The surface this binder covers combines a strand near the target's N terminus, the loop that follows it, and one face of a long C-terminal helix. The target is a winged helix-turn-helix domain-containing protein from Gilvibacter. The 63-residue minibinder pairs its second strand with the target's strand and lays its first helix against the target's helix.

Target sequence: MSLEIKSRIWIEKDGQTLLGHGRVQLLAAIEATGSLSAAAKSISLSYKKAWRLLDEMNTTAATPLVVTSVGGKDGGGAQLTEAGTQIVASFNHIRSECDKLLDQLSKQLPPA

Starting binder: MEELYKEIREKLIEIFKKNGYEYDLVFVGEEKDLEKDIEEYEKSRKKISEYSIVAMVWIKEKN

Modelled complex:
């Protein structure tokens, strides 16, 4: 058998989950599409769940991470705030550093 | 394996601190202990006003 290292990382504030891999995916999709509906669809998430996650993030964060606008023809828009952009960048950077470390250390696992 | 677990933990903490994050939990262990460690974390979770990192790392067999 062979062994592998698995990991899960997330950010908390005030004892509440703020974001991890899934919520970062949603934020990145909002940035790419400009729409909560389109973002949700792009990552196979229901609109209702996407809205709930967005609301939870905005409530938990020190300042809102996403700003939404009322819908028009396209169902409204969504944009990351400066805080949202920064936290996505920080999480991705930390995730990348952790991945590199764990890949390197996986070479010390006992053989299968 | 305990020395590897210790190295993983220490170096992850270095990464978090270098990037300006506090940490609440860094678990490094085997998959079979993961559920118990999550339960223990939920009982001891700190309310920190700063952003903090929680990390769980476990070893498992490949298929």
């Amino acid at each position: 058998m062979s062994l592998e290292i698995k990991s899960r990382i997330w950010i908390e504030k005030d004892g509440q989950t703020l974001l991890g891999h899934g919520r970062v995916q949603l934020l990145a999709a909002i940035e790419a599409t400009g729409s909560l509906s389109a973002a949700a669809k792009s990552i196979s998430l229901s609109y209702k769940k996407a809205w709930r996650l967005l609301d939870e993030m905005n409530t938990t964060a020190a300042t809102p991470l996403v700003v939404t606008s009322v819908g028009g023809k396209d169902g409204g828009g969504a944009q990351l705030t400066e805080a949202g952009t920064q936290i996505v960048a920080s999480f991705n950077h930390i995730r990348s550093e952790c991945d590199k470390l764990l890949d390197q250390l996986s070479k010390q696992l006992p053989p299968a | 394996m305990e020395e590897l677990y210790k190295e993983i933990r220490e170096k992850l903490i270095e990464i978090f601190k270098k990037n300006g994050y506090e940490y609440d939990l860094v678990f490094v262990g085997e998959e079979k202990d993961l559920e118990k460690d999550i339960e223990e974390y939920e009982k001891s979770r700190k309310k920190i006003s700063e952003y903090s990192i929680v990390a769980m790392v476990w070893i498992k067999e490949k298929n």

All structures and binding effects here come from computational prediction, with no laboratory measurement behind them. Each design makes substitutions in the template, the best binder so far, and is compared with it.

## Design 1: S49E/I59S

With S49E/I59S, the binder is likely on par with the template, so neither substitution is kept. Binder Glu49 preserves the backbone hydrogen bond to target Lys13. On the binder's second strand, Ser59 gives up isoleucine's hydrophobic contacts with target Leu3, Ile5 and Leu109. Binder Met1 now reaches target Leu109, which may partly compensate.

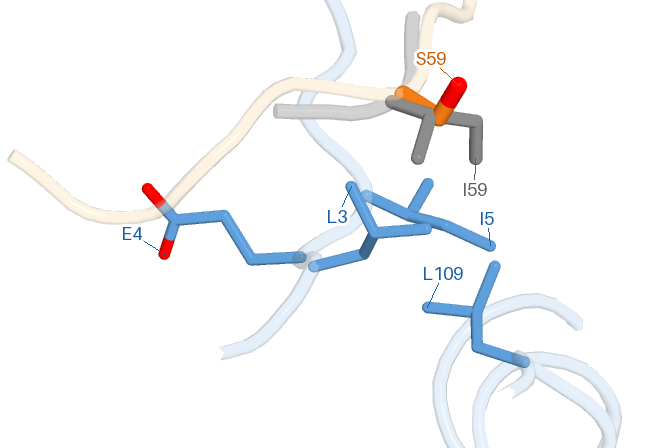
I59S beside target Leu3, Glu4, Ile5 and Leu109, with the old side chain in gray, the new one in orange and target residues in blue. Each close-up shows one of several predicted models, with close polar atoms joined by dashes; the discussion ignores those that don't recur across predictions.

## Design 2: L12V/V54A/K62R

Computationally, the binder carrying L12V/V54A/K62R binds comparably to the template, which stays. The shorter Val12 in the binder's first helix only grazes target Cys98 and Leu101, while Ala54 keeps its strand pairing but loses touch with target Glu12. Binder Arg62 adds a salt bridge to target Glu4, so gains and losses may cancel.

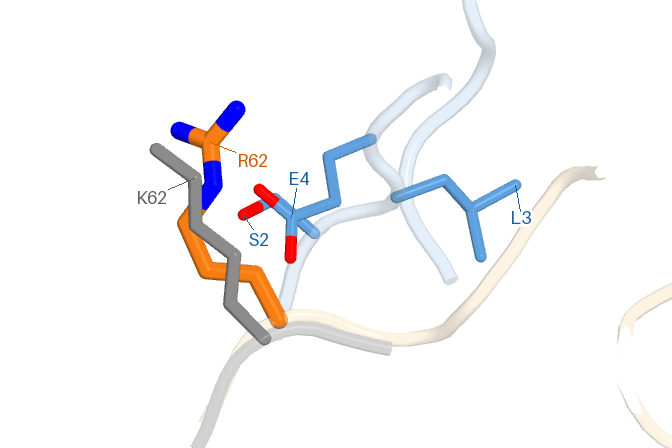
K62R with target Ser2, Leu3 and Glu4.

## Design 3: L4R/F16E

L4R/F16E likely disfavors complex formation and is dropped. Binder Arg4 shifts from target Gln108 to Leu109 and Pro110. Farther along the same binder helix, Phe16 rests against target Ile94 and Cys98, whereas Glu16 finds no lasting partner. A carboxylate is a poor match for that nonpolar patch and is the more plausible culprit.

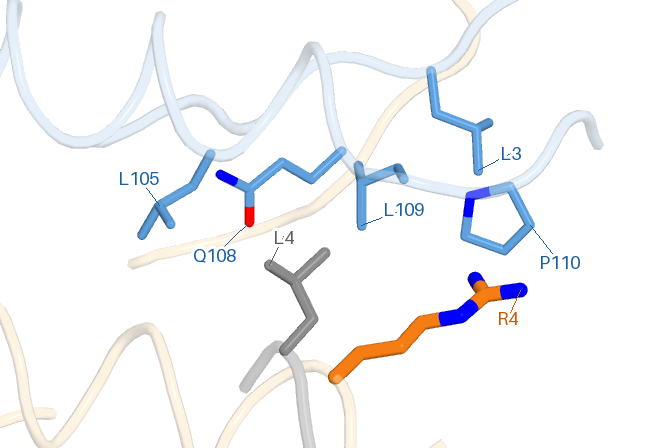
L4R among target Leu3, Leu105, Gln108, Leu109 and Pro110.

## Design 4: R45H/K46Q

R45H/K46Q is predicted to leave binding unchanged, and the template stands. In the binder loop, Arg45 forms a salt bridge with target Glu12 and a hydrogen bond to the backbone of target Gly15. Histidine loses both, but hydrogen-bonds to Glu12 and stays against Gly15, which apparently suffices here. Binder Lys46 has little contact for glutamine to lose.

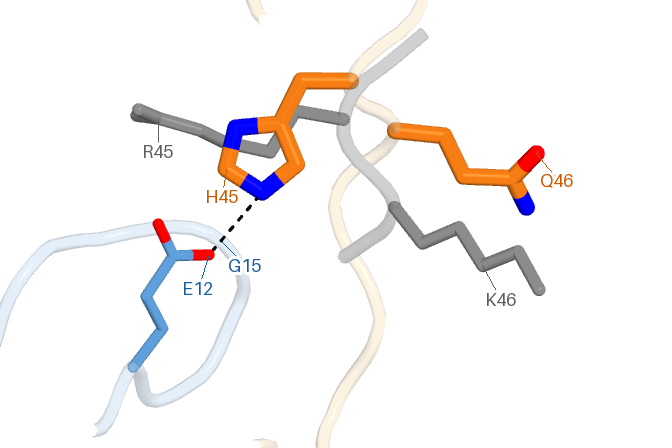
R45H and K46Q near target Glu12 and Gly15.

## Design 5: I8M/I48T/S52V

I8M/I48T/S52V likely makes a better binder and becomes the template. In the first helix, binder Ile8 reaches only target Leu105, but the longer, flexible methionine also meets Ile5 and Leu102, bridging the target's strand and helix. Binder Val52, a good strand former, keeps its backbone pairing with target Glu12 and adds side-chain contact. Thr48 preserves the backbone bond to target Asp14. Fuller packing is a reasonable explanation, though no substitution is tested alone.

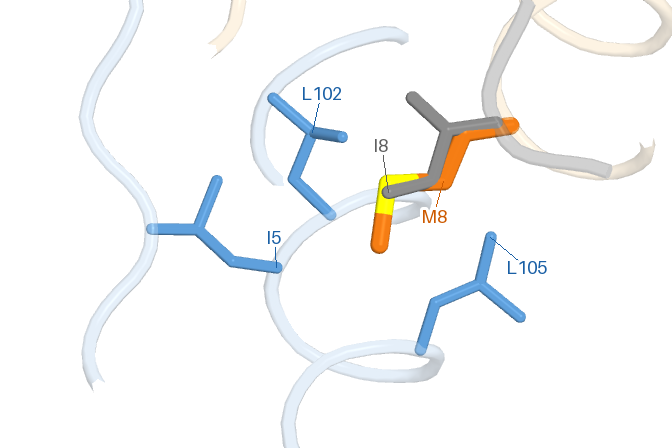
I8M with target Ile5, Leu102 and Leu105.

## Design 6: L25A/T48I/K60R

The binder carrying L25A/T48I/K60R is computed to bind more favorably than the template and replaces it. Binder Arg60 keeps lysine's strand pairing and adds a salt bridge to target Glu4, although it also sits near the like-charged target Lys6. Ala25 is off the interface, and the restored Ile48 makes the same backbone bond as threonine. The salt bridge may contribute, as may a new hydrogen bond from binder Asn19 to target Glu97.

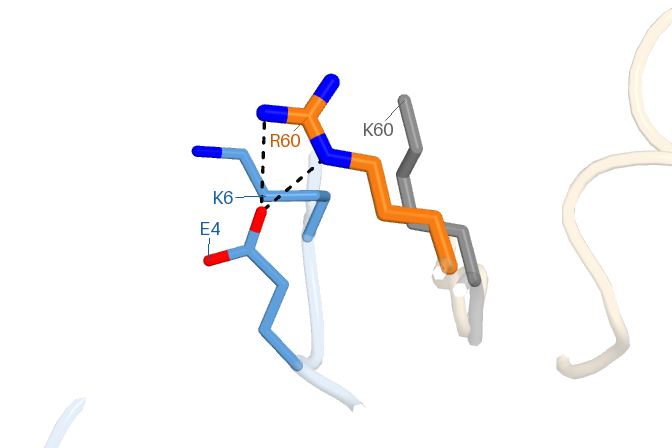
K60R beside target Glu4 and Lys6.

## Design 7: E40A/Y51L/M56H

E40A/Y51L/M56H likely disfavors complex formation strongly, so it is discarded. Binder Tyr51, just before the second strand, touches target Ile11, Lys13, Leu18 and Ile87 and hydrogen-bonds to the backbone of Ala62. Leucine retains only Ile11 and Lys13. Since binder position 40 is away from the target and His56 keeps methionine's contacts, the missing ring and hydroxyl are the leading suspects.

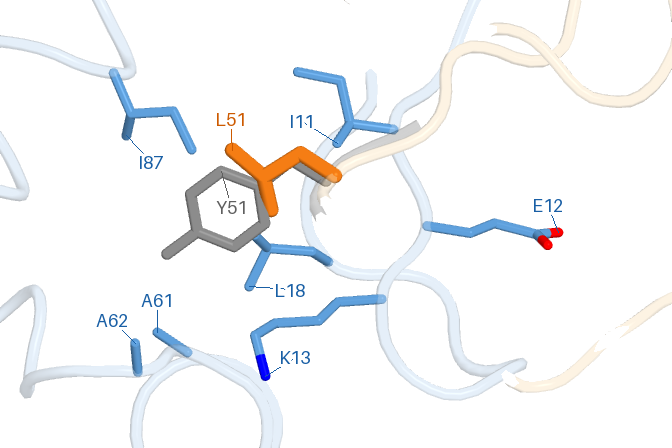
Y51L among target Ile11, Lys13, Leu18, Ala62 and Ile87.

## Design 8: E30L/K46P/M56H

E30L/K46P/M56H leaves predicted binding about the same and is not carried forward. Binder Leu30 and Pro46 have no persistent partner on the target. His56, like methionine, pairs with the backbone of target Arg8 and lies against Trp10. Histidine is evidently tolerated here, which points further toward Y51L as the trouble in design 7.

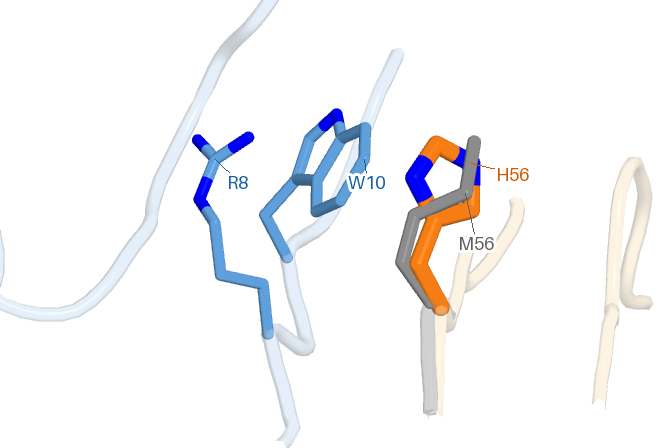
M56H with target Arg8 and Trp10.

## Design 9: Y23H/M56H

With Y23H/M56H, the binder is likely better than the template and takes its place. Binder loop position 23 stays clear of the target, and His56 again meets target Arg8 and Trp10. Elsewhere, binder Ile53 gains contact with target Ile9, and Arg45 settles against target Glu12. A subtle adjustment of fit is possible, but the substituted residues' own contacts do not explain the gain.

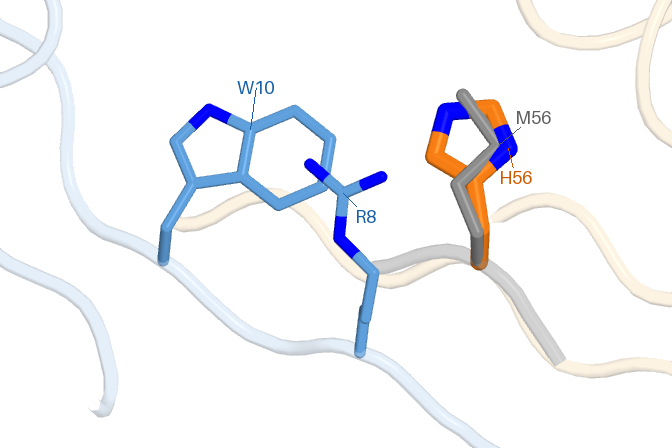
M56H against target Arg8 and Trp10.

## Design 10: F16M/E50R/R60L

Computationally, the binder carrying F16M/E50R/R60L binds far less favorably than the template, which is retained. Binder Met16 still reaches target Ile94 but misses Cys98. Leu60 keeps the backbone pairing yet cannot form arginine's salt bridge with target Glu4. Binder position 50 remains marginal, so the losses on the helix and strand probably matter more.

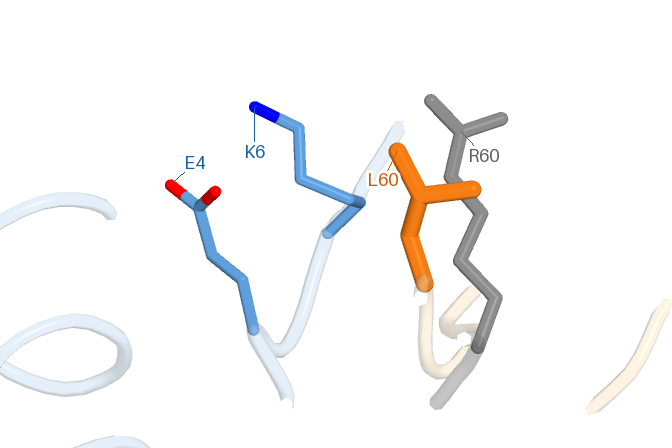
R60L next to target Glu4 and Lys6.

## Design 11: M1E/E7A/V57T

M1E/E7A/V57T likely carries a large penalty for complex formation and is set aside. Binder Glu1 loses methionine's contact with target Pro110, Ala7 gives up only glancing contacts, and nearby Leu4 leaves target Leu105 and Gln108. On the binder strand, Thr57 gains a hydrogen bond to target Ser7 but puts a polar group beside Leu102. Both that mismatch and a loosened helix end could contribute.

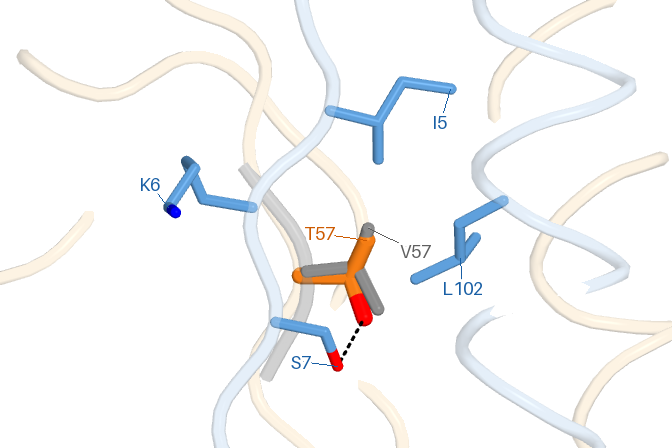
V57T with target Ile5, Lys6, Ser7 and Leu102.

## Design 12: I15L/K62R

I15L/K62R is predicted to weaken binding, so the template holds. Binder Leu15 keeps target Glu97 and Cys98 but loses Leu101, while Arg62 gains a salt bridge to target Glu4 and a hydrogen bond to Ser2. Because K62R also appears in the neutral design 2, suspicion leans toward leucine's different branching in the helix contact.

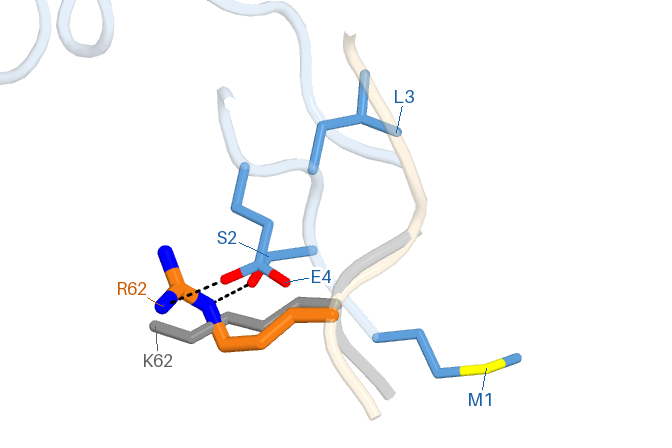
K62R near target Met1, Ser2, Leu3 and Glu4.

## Design 13: F16Y/K47N/V57I

F16Y/K47N/V57I likely makes a much poorer binder and is not kept. Binder Tyr16 still meets target Ile94 and Cys98, Ile57 adds target Ser7 to its Leu102 contact, and Asn47 loosens the loop's hold on target Gly15. These modest changes do not explain so large a drop, though an extra hydroxyl or methyl group could crowd a snug interface.

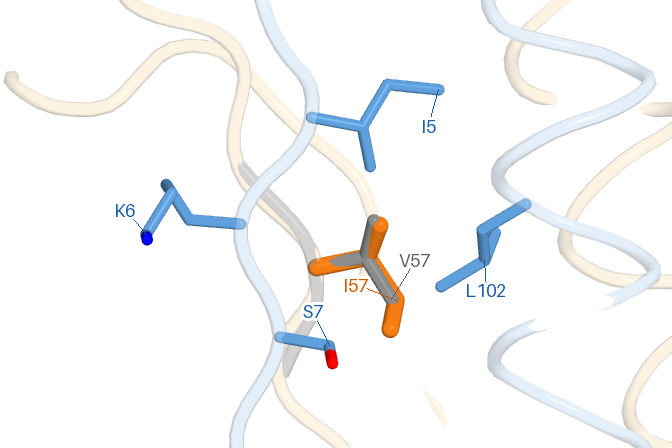
V57I with target Ile5, Lys6, Ser7 and Leu102.

## Design 14: Y5I/L34A/Y51D

The binder carrying Y5I/L34A/Y51D is modelled as binding less favorably than the template, which remains. Binder positions 5 and 34 lie off the interface, though they could affect folding. Asp51 retains only target Ile11 from tyrosine's wide reach and loses the hydrogen bond to Ala62. A short, charged side chain seems ill suited to this largely hydrophobic site.

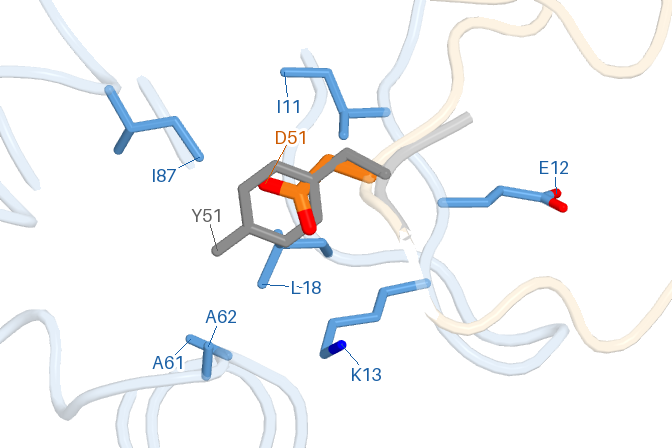
Y51D among target Ile11, Lys13, Leu18, Ala62 and Ile87.

## Design 15: I48R/S49D/Y51F

I48R/S49D/Y51F likely disfavors complex formation heavily and is dropped. Binder Phe51 keeps much of the ring's packing but loses target Ile87 and, lacking a hydroxyl, the bond to Ala62. Binder Arg48 preserves its backbone bond, while Asp49 gains one to target Lys13 but brings negative charge close to target Asp14. The missing hydroxyl and the repulsion are both plausible costs.

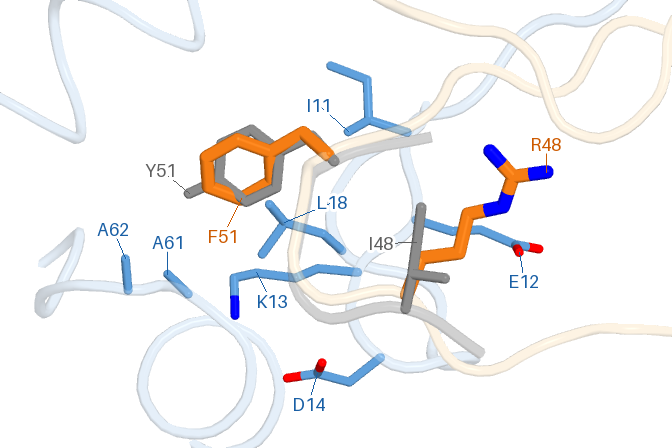
Y51F and I48R with target Ile11, Lys13, Asp14, Leu18 and Ala62.

## Design 16: R45N/I48K

R45N/I48K sharply weakens predicted binding, leaving the template in place. Short, neutral Asn45 in the binder loses arginine's salt bridge to target Glu12 and its contact with Gly15. Binder Lys48 no longer makes the backbone bond to target Asp14. The loop seems to lose its grip, and binder Glu42 ends up near the like-charged target Glu12.

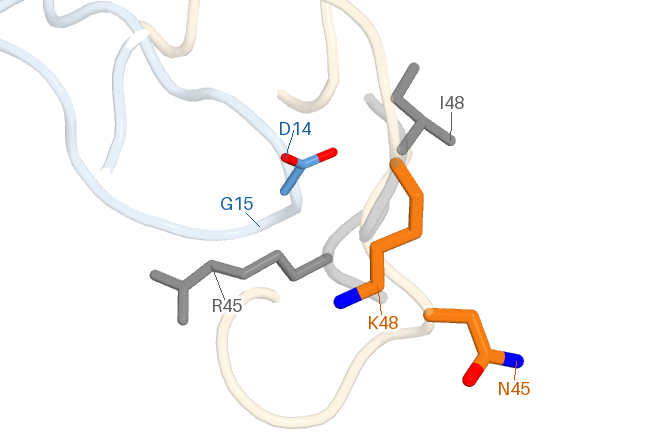
R45N and I48K near target Asp14 and Gly15, with the old binder overlaid on the new pose.

## Design 17: E7K/N19D/I59E

With E7K/N19D/I59E, the binder is likely far poorer than the template, which stays. Binder Lys7 reaches target Leu105, and Asp19 trades target Ile94 for hydrogen bonds to Gln86 and Ser90. Glu59 gives up close packing with target Leu3, Ile5 and Leu109. Serine is tolerated there in design 1, so if position 59 is responsible, charge beside this hydrophobic patch probably matters more than lost bulk.

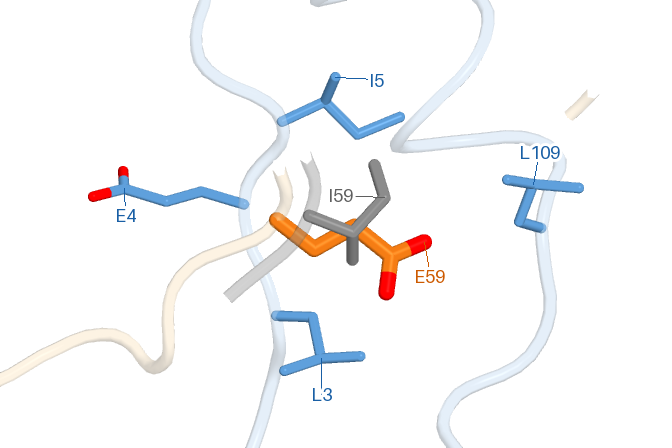
I59E beside target Leu3, Glu4, Ile5 and Leu109.

## Design 18: R45H/S49N

Computationally, the binder carrying R45H/S49N binds much less favorably than the template and is set aside. Binder Asn49 gains a backbone hydrogen bond to target Asp14, but His45 loses hold of the target, and binder Tyr41 also releases target Glu12. In design 4, histidine keeps a bond to Glu12 at no apparent cost. The difference suggests that engaging Glu12 matters more than arginine itself.

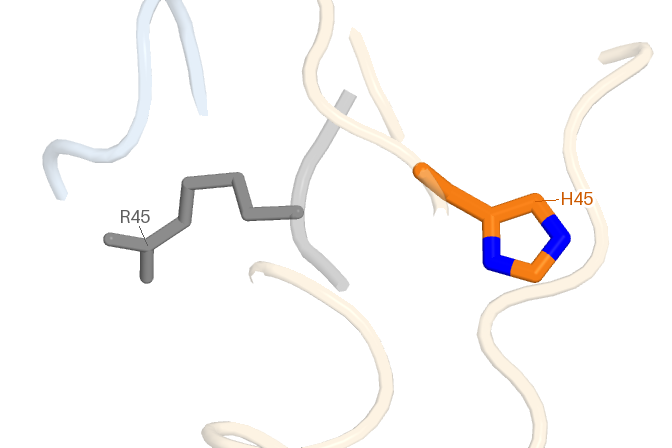
R45H with the old binder overlaid on the new pose and no target residue near enough to draw.

## Design 19: Y21D/E61R/K62Y

Y21D/E61R/K62Y likely disfavors complex formation by a wide margin and is discarded. Binder Tyr21 spans target Ile11 and Ile94, linking strand and helix, whereas aspartate reaches neither. At the binder's C terminus, Arg61 moves from target Ala112 to Leu3, and Tyr62 keeps its backbone pairing with target Ser2. Losing the aromatic bridge is the likeliest cause, though it is not isolated.

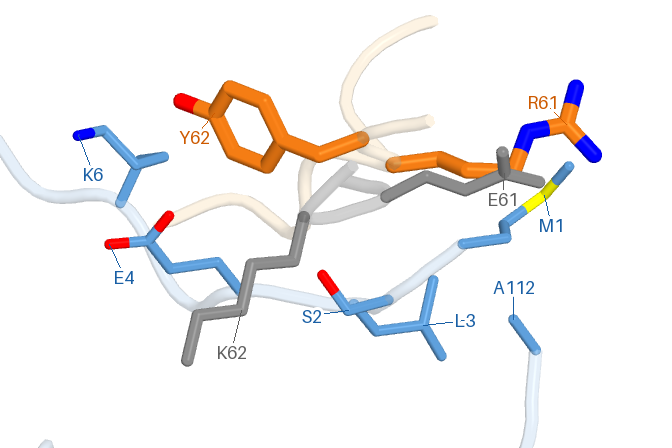
K62Y and E61R with target Ser2, Leu3, Glu4, Lys6 and Ala112.

## What this target wants

The best binder overall is design 9, which carries I8M/Y23H/L25A/S52V/M56H/K60R relative to the start. It is predicted to bind far better than the starting design, with a confidently modelled interface.

Final binder: MEELYKEMREKLIEIFKKNGYEHDAVFVGEEKDLEKDIEEYEKSRKKISEYVIVAHVWIREKN

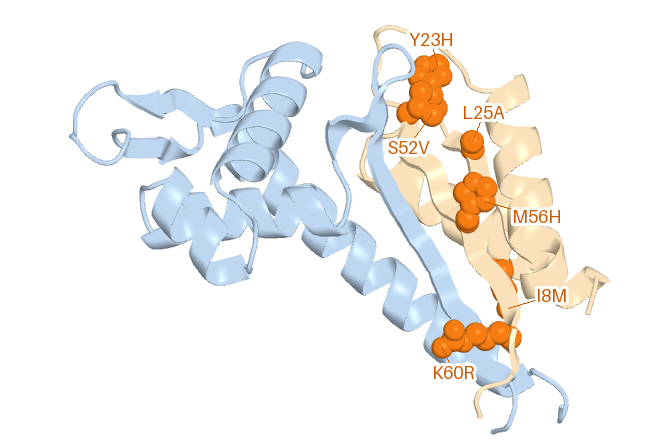
The final complex, with the target in pale blue, the binder in pale orange and side chains that differ from the start as orange spheres.

The predictions favor a binder that pairs along the target's strand, from Ser2 to Glu12, and covers the neighboring helix with nonpolar side chains. Substitutions come in groups, so individual preferences remain inferences. Along the helix, the favored binder has a long, flexible Met8 reaching target Ile5, Leu102 and Leu105, Ile15 against Leu101, and Phe16 against Ile94 and Cys98. Its Tyr21 bridges target Ile11 and Ile94, and its Tyr51 supplies both a ring for packing and a hydroxyl for the backbone of target Ala62.

On the binder's strand, the predictions favor valine at 52 and 57, an uncharged residue at 59, and arginine at 60 facing target Glu4, while 56 accepts methionine or histidine. The binder's loop does best when position 45 engages target Glu12 and position 48 keeps its backbone bond to target Asp14. The predictions disfavor acidic residues at binder positions 16, 21, 51 and 59, along with even conservative replacements for Phe16 and Tyr51. In these models, an added hydrogen bond seldom rescues a design that gives up hydrophobic fit.